Side-chain requirements of a minibinder for a pentacotripeptide-repeat surface

A surface that mixes hydrocarbon with charges of both signs poses a particular chemical problem: a binder has to cover the nonpolar parts without stranding the charged groups away from water or a partner. The site examined here, on the pentacotripeptide-repeat region of a PRORP domain-containing protein from Selaginella moellendorffii, was of this kind, with leucines and aromatic rings lying among glutamates, arginines and a lysine on a largely helical face. All structures and binding effects described below were predicted by computation, and none was measured in a laboratory.

The target sequence was: MSKRTLVTWTALIAGYAHFGHGRDAIQIFHEMEVEGIDPDDLCFLKVISACTHIGLLEKALNYLLSMSSDHCLEPSQEHYVCVADGFGRIGNLKRAEEVIYGMPYKPNAEALGALLGACRIHPQNSPTIGKRAANQVLRDNNPKDVHRLLHIFT

The starting binder, of 68 residues, was: MSKKEKKKELKKLNKELAPLLRELDILEKMLAKEPEDSDRAKELRAQIYDVAEKIIDVQLAIIKVKAA

Computed backbone of the complex, before any changes:
């Protein structure tokens, strides 16, 4: 019988991911499941983050999709943004955009900010993606919020 | 897209995804047996990259269908 709770497992996963041991975080997630402990929203966020930080984007997407298919959990906008940030960091802005506009939510400021931030880091990769995200910010926000958001990324 | 069309398309995409995930698993297990800098390890990493790219395309298609 395991003495570890979901909170403890989640803290271990997050700790290993934070210190750059993303593959160990993934293994700990697997061990938690083998012991019959069901992951929650936060636990998935931590293992997805571990995957994206070490460039294992197919694993991050696998965890994201498994939330609904295998665990009856609907991914939040934060889960989608985490995956999109992973694609943005490696310069794949098309796939980052596909994640953000493919989620079942109207993109919030964090989601659009992730696209704008990726475009700033990789300006040659797809300038139209940045323009589309900026236009969405203009359509969705009052002038004060728009100025603040665009100022941060310019 | 109708609920029936969405279910049919998701079933098709998951059917495409399953063999790719199995192939990735096999390649990763083979890589774990190789010396880190061997020519075989370099070849396996290239194959893993190619399979992972295909997996990602199918996964993104699944996301798009779910949102449709």
């Amino acid at each position: 019988m395991s003495k570890r709770t979901l909170v403890t497992w989640t803290a271990l996963i997050a700790g290993y991911a934070h210190f750059g041991h993303g593959r160990d975080a993934i293994q700990i997630f697997h061990e938690m499941e083998v012991e019959g402990i069901d992951p929650d929203d936060l636990c998935f966020l931590k293992v997805i983050s571990a995957c994206t930080h070490i460039g294992l984007l197919e694993k991050a997407l696998n965890y994201l999709l498994s939330m609904s298919s295998d665990h009856c959990l609907e991914p939040s906008q934060e889960h989608y943004v985490c995956v999109a940030d992973g694609f943005g960091r490696i310069g794949n802005l098309k796939r980052a955009e596909e994640v953000i506009y493919g989620m079942p939510y109207k993109p919030n400021a964090e989601a659009l900010g992730a696209l704008l931030g990726a475009c700033r880091i990789h300006p040659q990769n797809s300038p139209t993606i940045g323009k589309r995200a900026a236009n969405q910010v203009l359509r969705d926000n009052n002038p004060k919020d728009v100025h603040r958001l665009l100022h941060i990324f310019t | 897209m109708s609920k029936k069309e969405k279910k049919k398309e998701l079933k098709k995409l998951n059917k495409e995804l399953a063999p790719l995930l199995r192939e990735l698993d096999i390649l990763e297990k083979m890589l774990a047996k190789e010396p880190e800098d061997s020519d075989r390890a370099k070849e396996l990493r290239a194959q893993i990259y190619d399979v992972a790219e295909k997996i990602i395309d199918v996964q993104l298609a699944i996301i798009k269908v779910k949102a449709a």

The binder's second helix made most of the contacts, with its first helix alongside. Each mutant was built on, and compared with, the best design so far, called the parent sequence.

The replacement E53K produced a large predicted loss. In the binder's second helix, E53 had formed a salt bridge and a backbone hydrogen bond with target R95, whereas the mutant could not be placed on the target with confidence. Lysine presumably turned an attraction to the arginine into a repulsion. The parent sequence was retained.

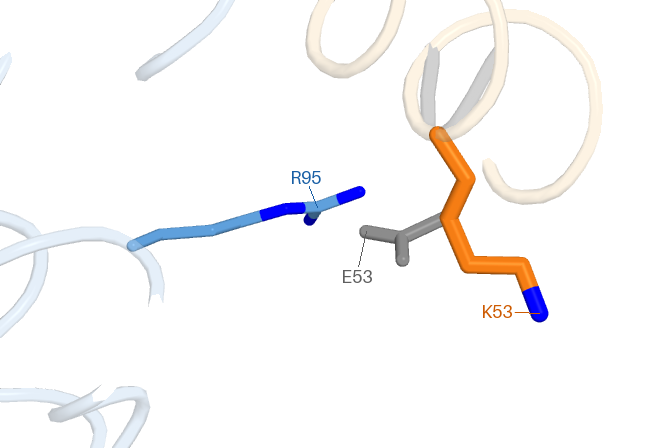
E53K is laid onto the earlier design's pose near target R95, with the old side chain gray, the new one orange and target residues blue. Dashes in these pictures mark polar contacts in a single prediction; only those that persist from model to model count as bonds in the text.

With K64R, the modelled interface improved. The lysine, toward the end of the second helix, had no steady contact with the target, while the arginine just reached target E98. Its broad, positively charged guanidinium group could suit that carboxylate, although so light a contact explained the gain only tentatively. This mutant became the parent sequence.

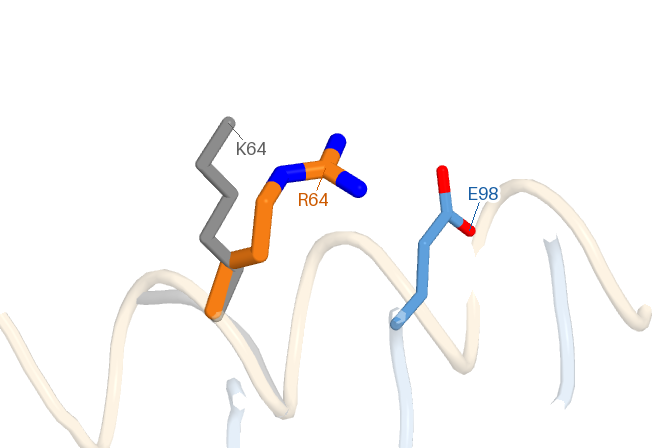
K64R is shown with target E98.

K66Y left predicted binding essentially unchanged. Binder K66 had hydrogen-bonded to target S68, and the tyrosine instead rested against target L65. The new nonpolar contact may have roughly compensated for the lost polar one, and the lysine was kept.

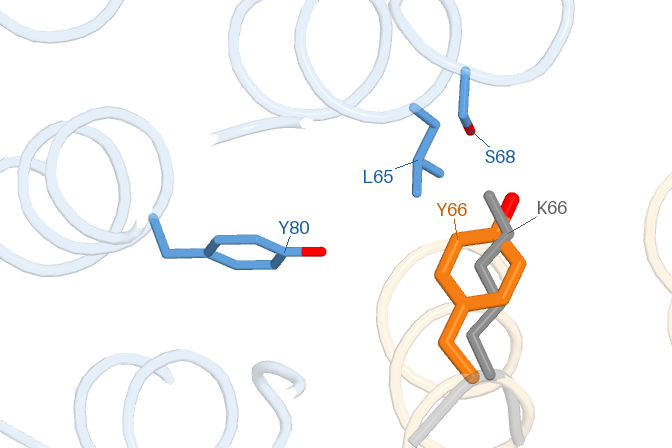
K66Y is shown with target L65, S68 and Y80.

L24H was favored by the calculation. At this position in the binder's first helix, both leucine and histidine lay against target E58, so the contacts alone did not account for the gain. A ring able to donate a hydrogen bond was plausibly a better neighbor for a carboxylate than leucine had been. H24 joined R64 in the parent sequence.

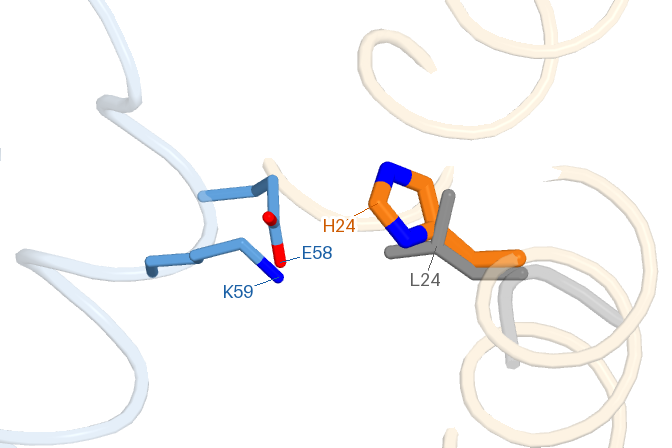
L24H is shown with target E58 and K59.

The modelled interface deteriorated sharply with I55D. Binder I55, in the second helix, had packed against target E58, but the aspartate only grazed it. The replacement removed nonpolar surface and put a negative charge near another, either of which could have been costly. It was discarded.

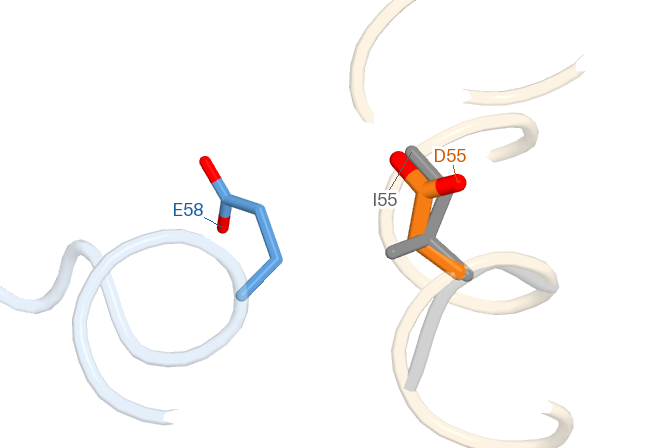
I55D is shown with target E58.

For E36P, the predicted effect was neutral. This position lay in a loop of the binder, where neither glutamate nor proline made steady contact with the target. The loop apparently tolerated proline's restricted backbone without benefiting from it, and the parent sequence stood.

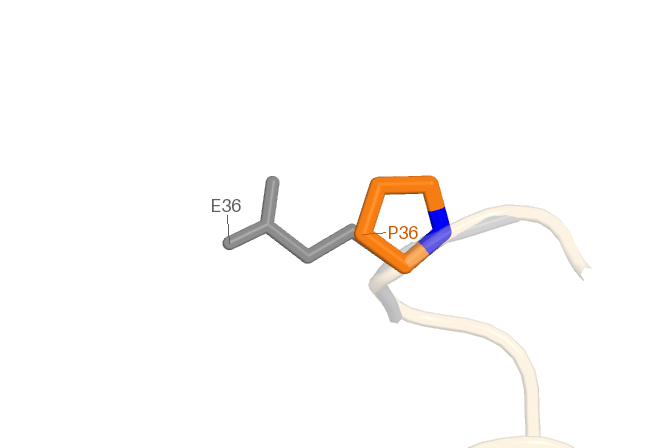
E36P is shown with no target residue close enough to be drawn.

The I56S mutant was predicted to bind far more weakly. Binder I56 sat at the center of the interface, against target L57, E58, L61, F87 and R95, and with serine there the prediction gave no reliable arrangement of the complex. A small hydroxyl side chain probably could neither fill the space nor shield the surrounding hydrocarbon from water. Isoleucine was retained.

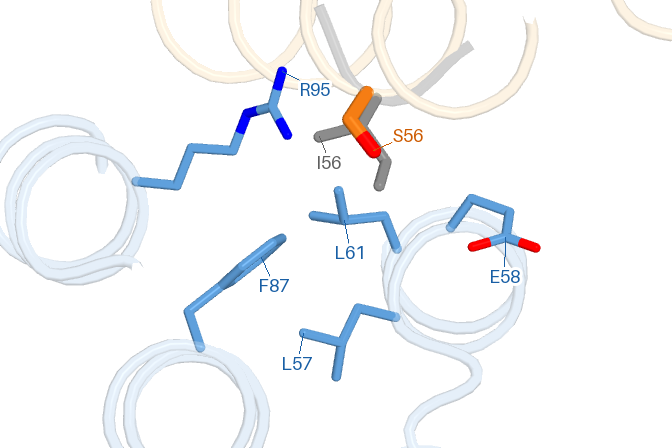
I56S is shown with target L57, E58, L61, F87 and R95.

I55V brought neither a predicted gain nor a loss. Valine, one carbon smaller than isoleucine, still lay against target E58. Set beside the aspartate mutant, this suggested that uncharged, nonpolar character mattered more at binder position 55 than exact size. The replacement was not adopted.

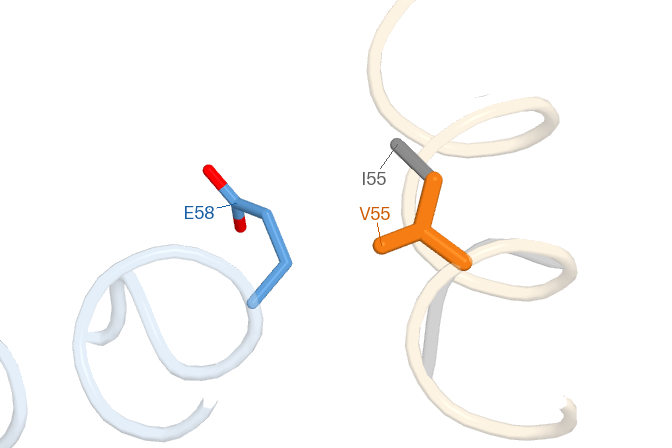
I55V is shown with target E58.

E28D+E53R was strongly disfavored by the calculation. Binder E28, in the first helix, had been close to the like charge of target E58, and binder E53 had been paired with target R95. The double mutant had no dependable binding position. Arginine repeated the charge reversal of E53K and was therefore the likelier cause, but this mutant could not separate the two replacements. Neither was carried forward.

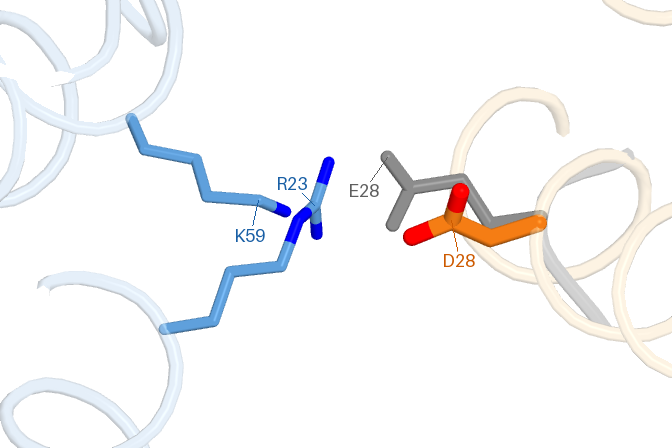
E28D is laid onto the earlier design's pose, with target R23 and K59.

A67D led to a large predicted loss. Near the binder's C-terminus, alanine had only brushed target G102, while aspartate pressed against it. Glycine offers no side chain to pair with a carboxylate, so the closer contact may have drawn a charge out of water with nothing in return. Alanine stayed.

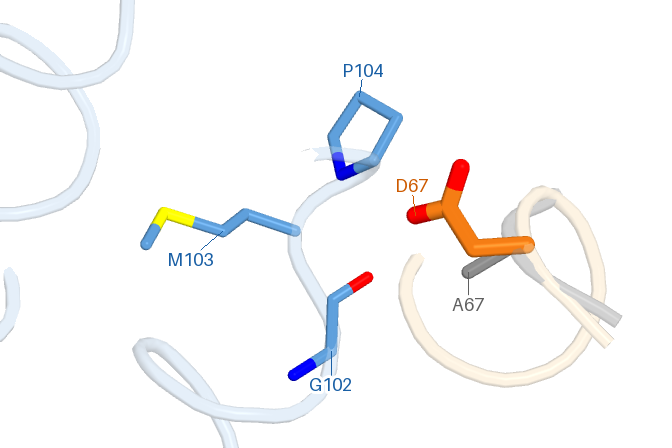
A67D is shown with target G102, M103 and P104.

With H24M, the modelled interface was about as good as before. Methionine lay against target E58 as histidine had, and elsewhere binder A67 settled against target G102. Since a largely nonpolar side chain matched histidine, polarity alone was unlikely to explain the earlier gain over leucine; an unbranched chain or a flat ring may simply have fitted better. The parent sequence kept H24.

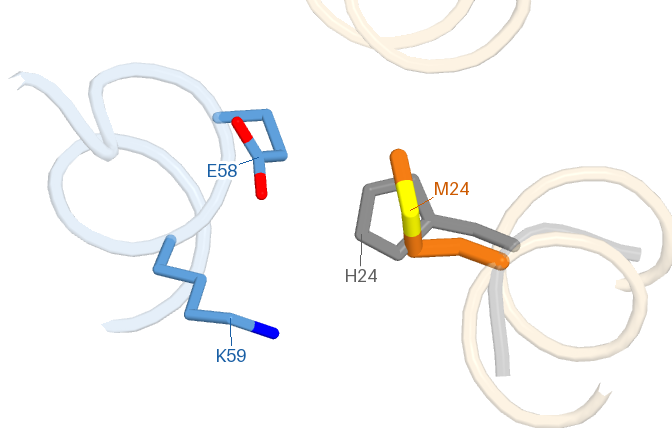
H24M is shown with target E58 and K59.

The predicted effect of E28W was strongly negative. Tryptophan removed the like-charge approach to target E58 and lay against target R23, changes that did not obviously explain a loss. However, binder E28 had formed a salt bridge with target K59 in the starting design, and a bulky, neutral indole may have been ill suited to this charged edge of the site. The mutant was set aside.

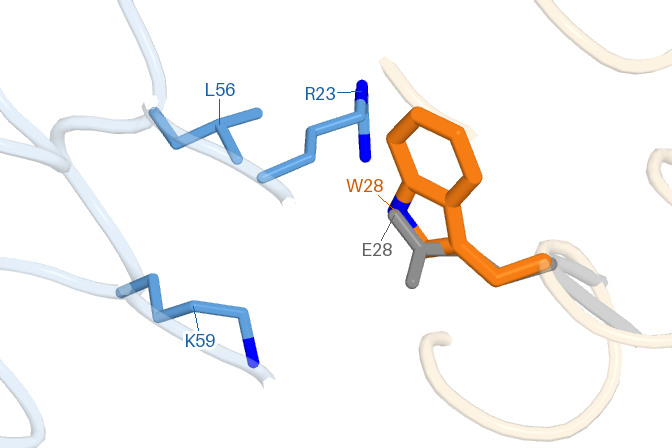
E28W is shown with target R23, L56 and K59.

L21Q+I55M yielded a predicted gain. In the binder's first helix, L21 had scarcely reached target N62, whereas glutamine hydrogen-bonded to it, and binder Q59 also acquired a hydrogen bond to that asparagine. Amides can both donate and accept such bonds, which makes them natural partners for one another. Methionine at position 55 preserved the nonpolar contact with target E58. Neither replacement was tested alone, so the gain belonged to the pair, and both entered the parent sequence.

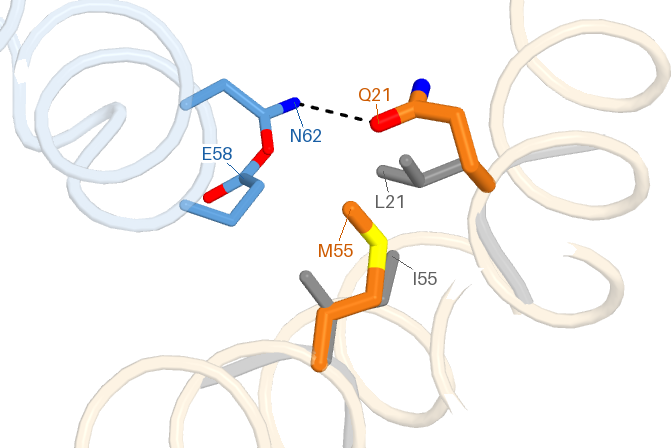
L21Q+I55M is shown with target E58 and N62.

L60I made no appreciable difference to predicted binding. Binder L60, in the second helix, had contacted target L61, R95 and E98; isoleucine kept R95 and exchanged the others for V99, while binder I56 lost touch with target L57. The differently branched isomer seemed to redistribute the packing without improving it, and leucine remained.

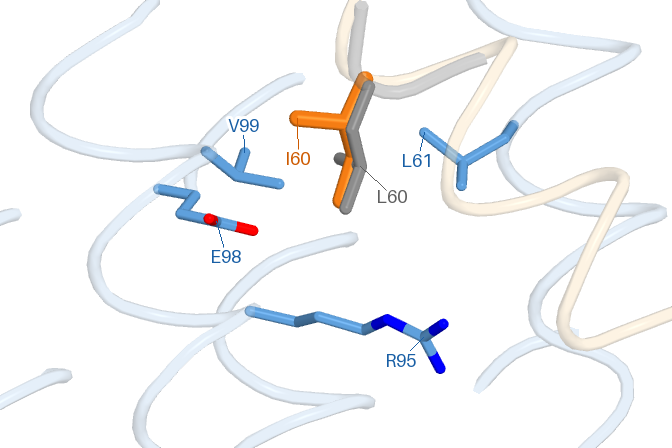
L60I is shown with target L61, R95, E98 and V99.

With I62E+I63S, the modelled interface deteriorated severely. Binder I62 had covered target L65, and binder I63 had lain against target Y80 and G102. Once they became a charged and a small polar residue, the complex could no longer be modelled with confidence. Loss of hydrophobic contact along this part of the second helix was the probable reason, though the share of each replacement was unknown. Both isoleucines were kept.

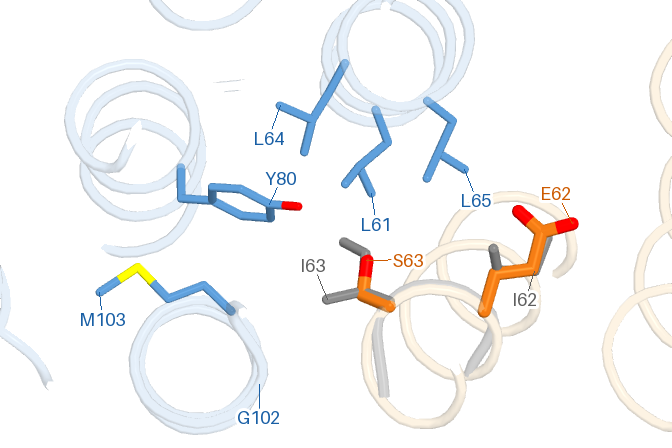
I62E+I63S is laid onto the earlier design's pose, with target L61, L64, L65, Y80, G102 and M103.

The Q59K mutant was predicted to bind more weakly. Binder Q59 had hydrogen-bonded to the backbone of target E58 and to target N62 while lying against target L61 and L65. Lysine kept the packing and the bond to N62, but traded the backbone bond for a salt bridge with E58. Meanwhile, binder Q21 lost its bond to N62, and binder H24 lost both its packing against E58 and the hydrogen bond it made to that residue in the parent sequence. The new ion pair thus appeared to cost more in neighboring interactions than it supplied, and glutamine was retained.

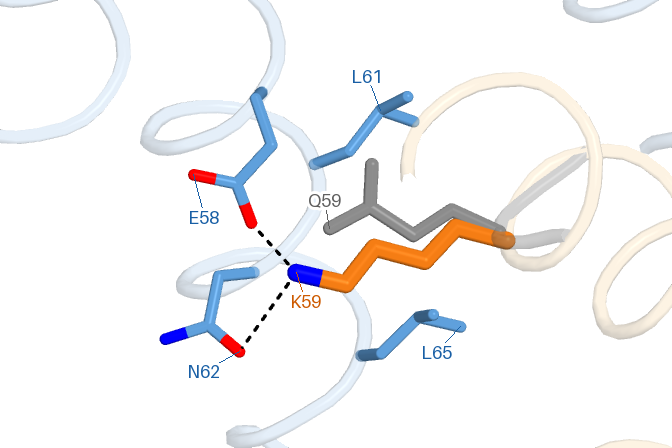
Q59K is shown with target E58, L61, N62 and L65.

The reversion R64K was neither favored nor disfavored by the calculation. In this parent sequence, binder R64 formed a salt bridge with target E98, whereas lysine only grazed target G102. Losing the bridge at no evident cost suggested that arginine's earlier advantage depended on the surrounding sequence or was not robust. R64 stayed in place.

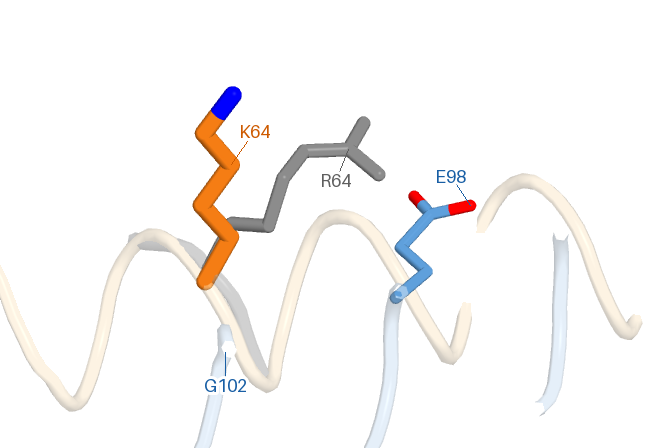
R64K is shown with target E98 and G102.

E28D on its own had a neutral predicted effect. Binder E28 had formed salt bridges with target R23 and K59 while lying near target E58. The shorter aspartate kept the bridge to K59 and gave up both the attraction to R23 and the repulsion from E58, which may have balanced out. This tolerance further implicated E53R in the loss seen with E28D+E53R. The parent sequence was unchanged.

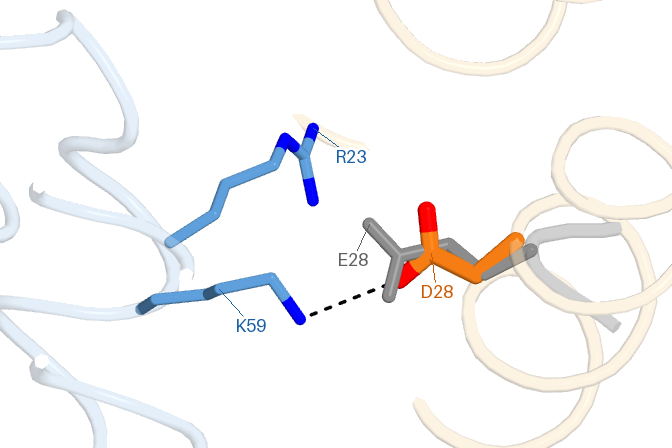
E28D is shown with target R23 and K59.

The best design overall therefore carried L21Q+L24H+I55M+K64R. Its interface was modelled with confidence, and it was predicted to bind far more tightly than the starting design.

Its sequence was: MSKKEKKKELKKLNKELAPLQREHDILEKMLAKEPEDSDRAKELRAQIYDVAEKMIDVQLAIIRVKAA

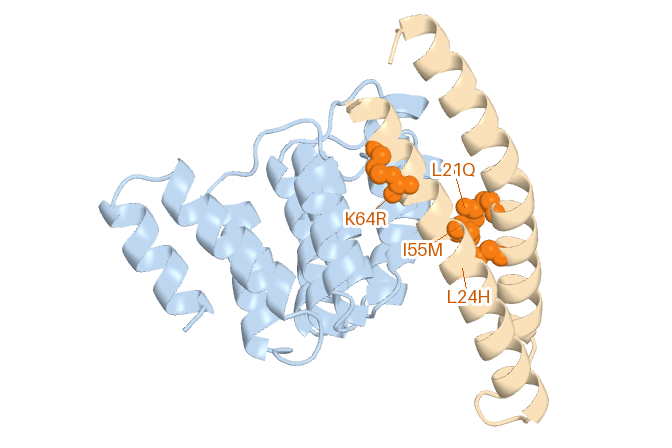
The whole final complex is shown with the target pale blue, the binder pale orange and the side chains that differ from the start as orange spheres.

Taken together, the predictions favored a hydrophobic strip along the binder's second helix: I56 against the patch around target L61 and F87, leucine or isoleucine at 60, and I62 and I63 over target L65 and Y80. Beside that strip they favored an acid at binder position 53, which joined binder D57 in pairing with target R95, and glutamate or aspartate at 28 facing target K59. Around target E58 and N62, the preferred binder residues were glutamine at 59, histidine or methionine at 24, and a nonpolar side chain at 55, with M55 and Q21 supported as a pair. Arginine at 64 was a reasonable but dispensable partner for target E98, and positions 36 and 66 tolerated the alternatives tried. The calculations argued against a positive charge at binder position 53, lysine at 59, aspartate at 55 or 67, tryptophan at 28, and small polar or charged residues in place of the isoleucines of the hydrophobic strip.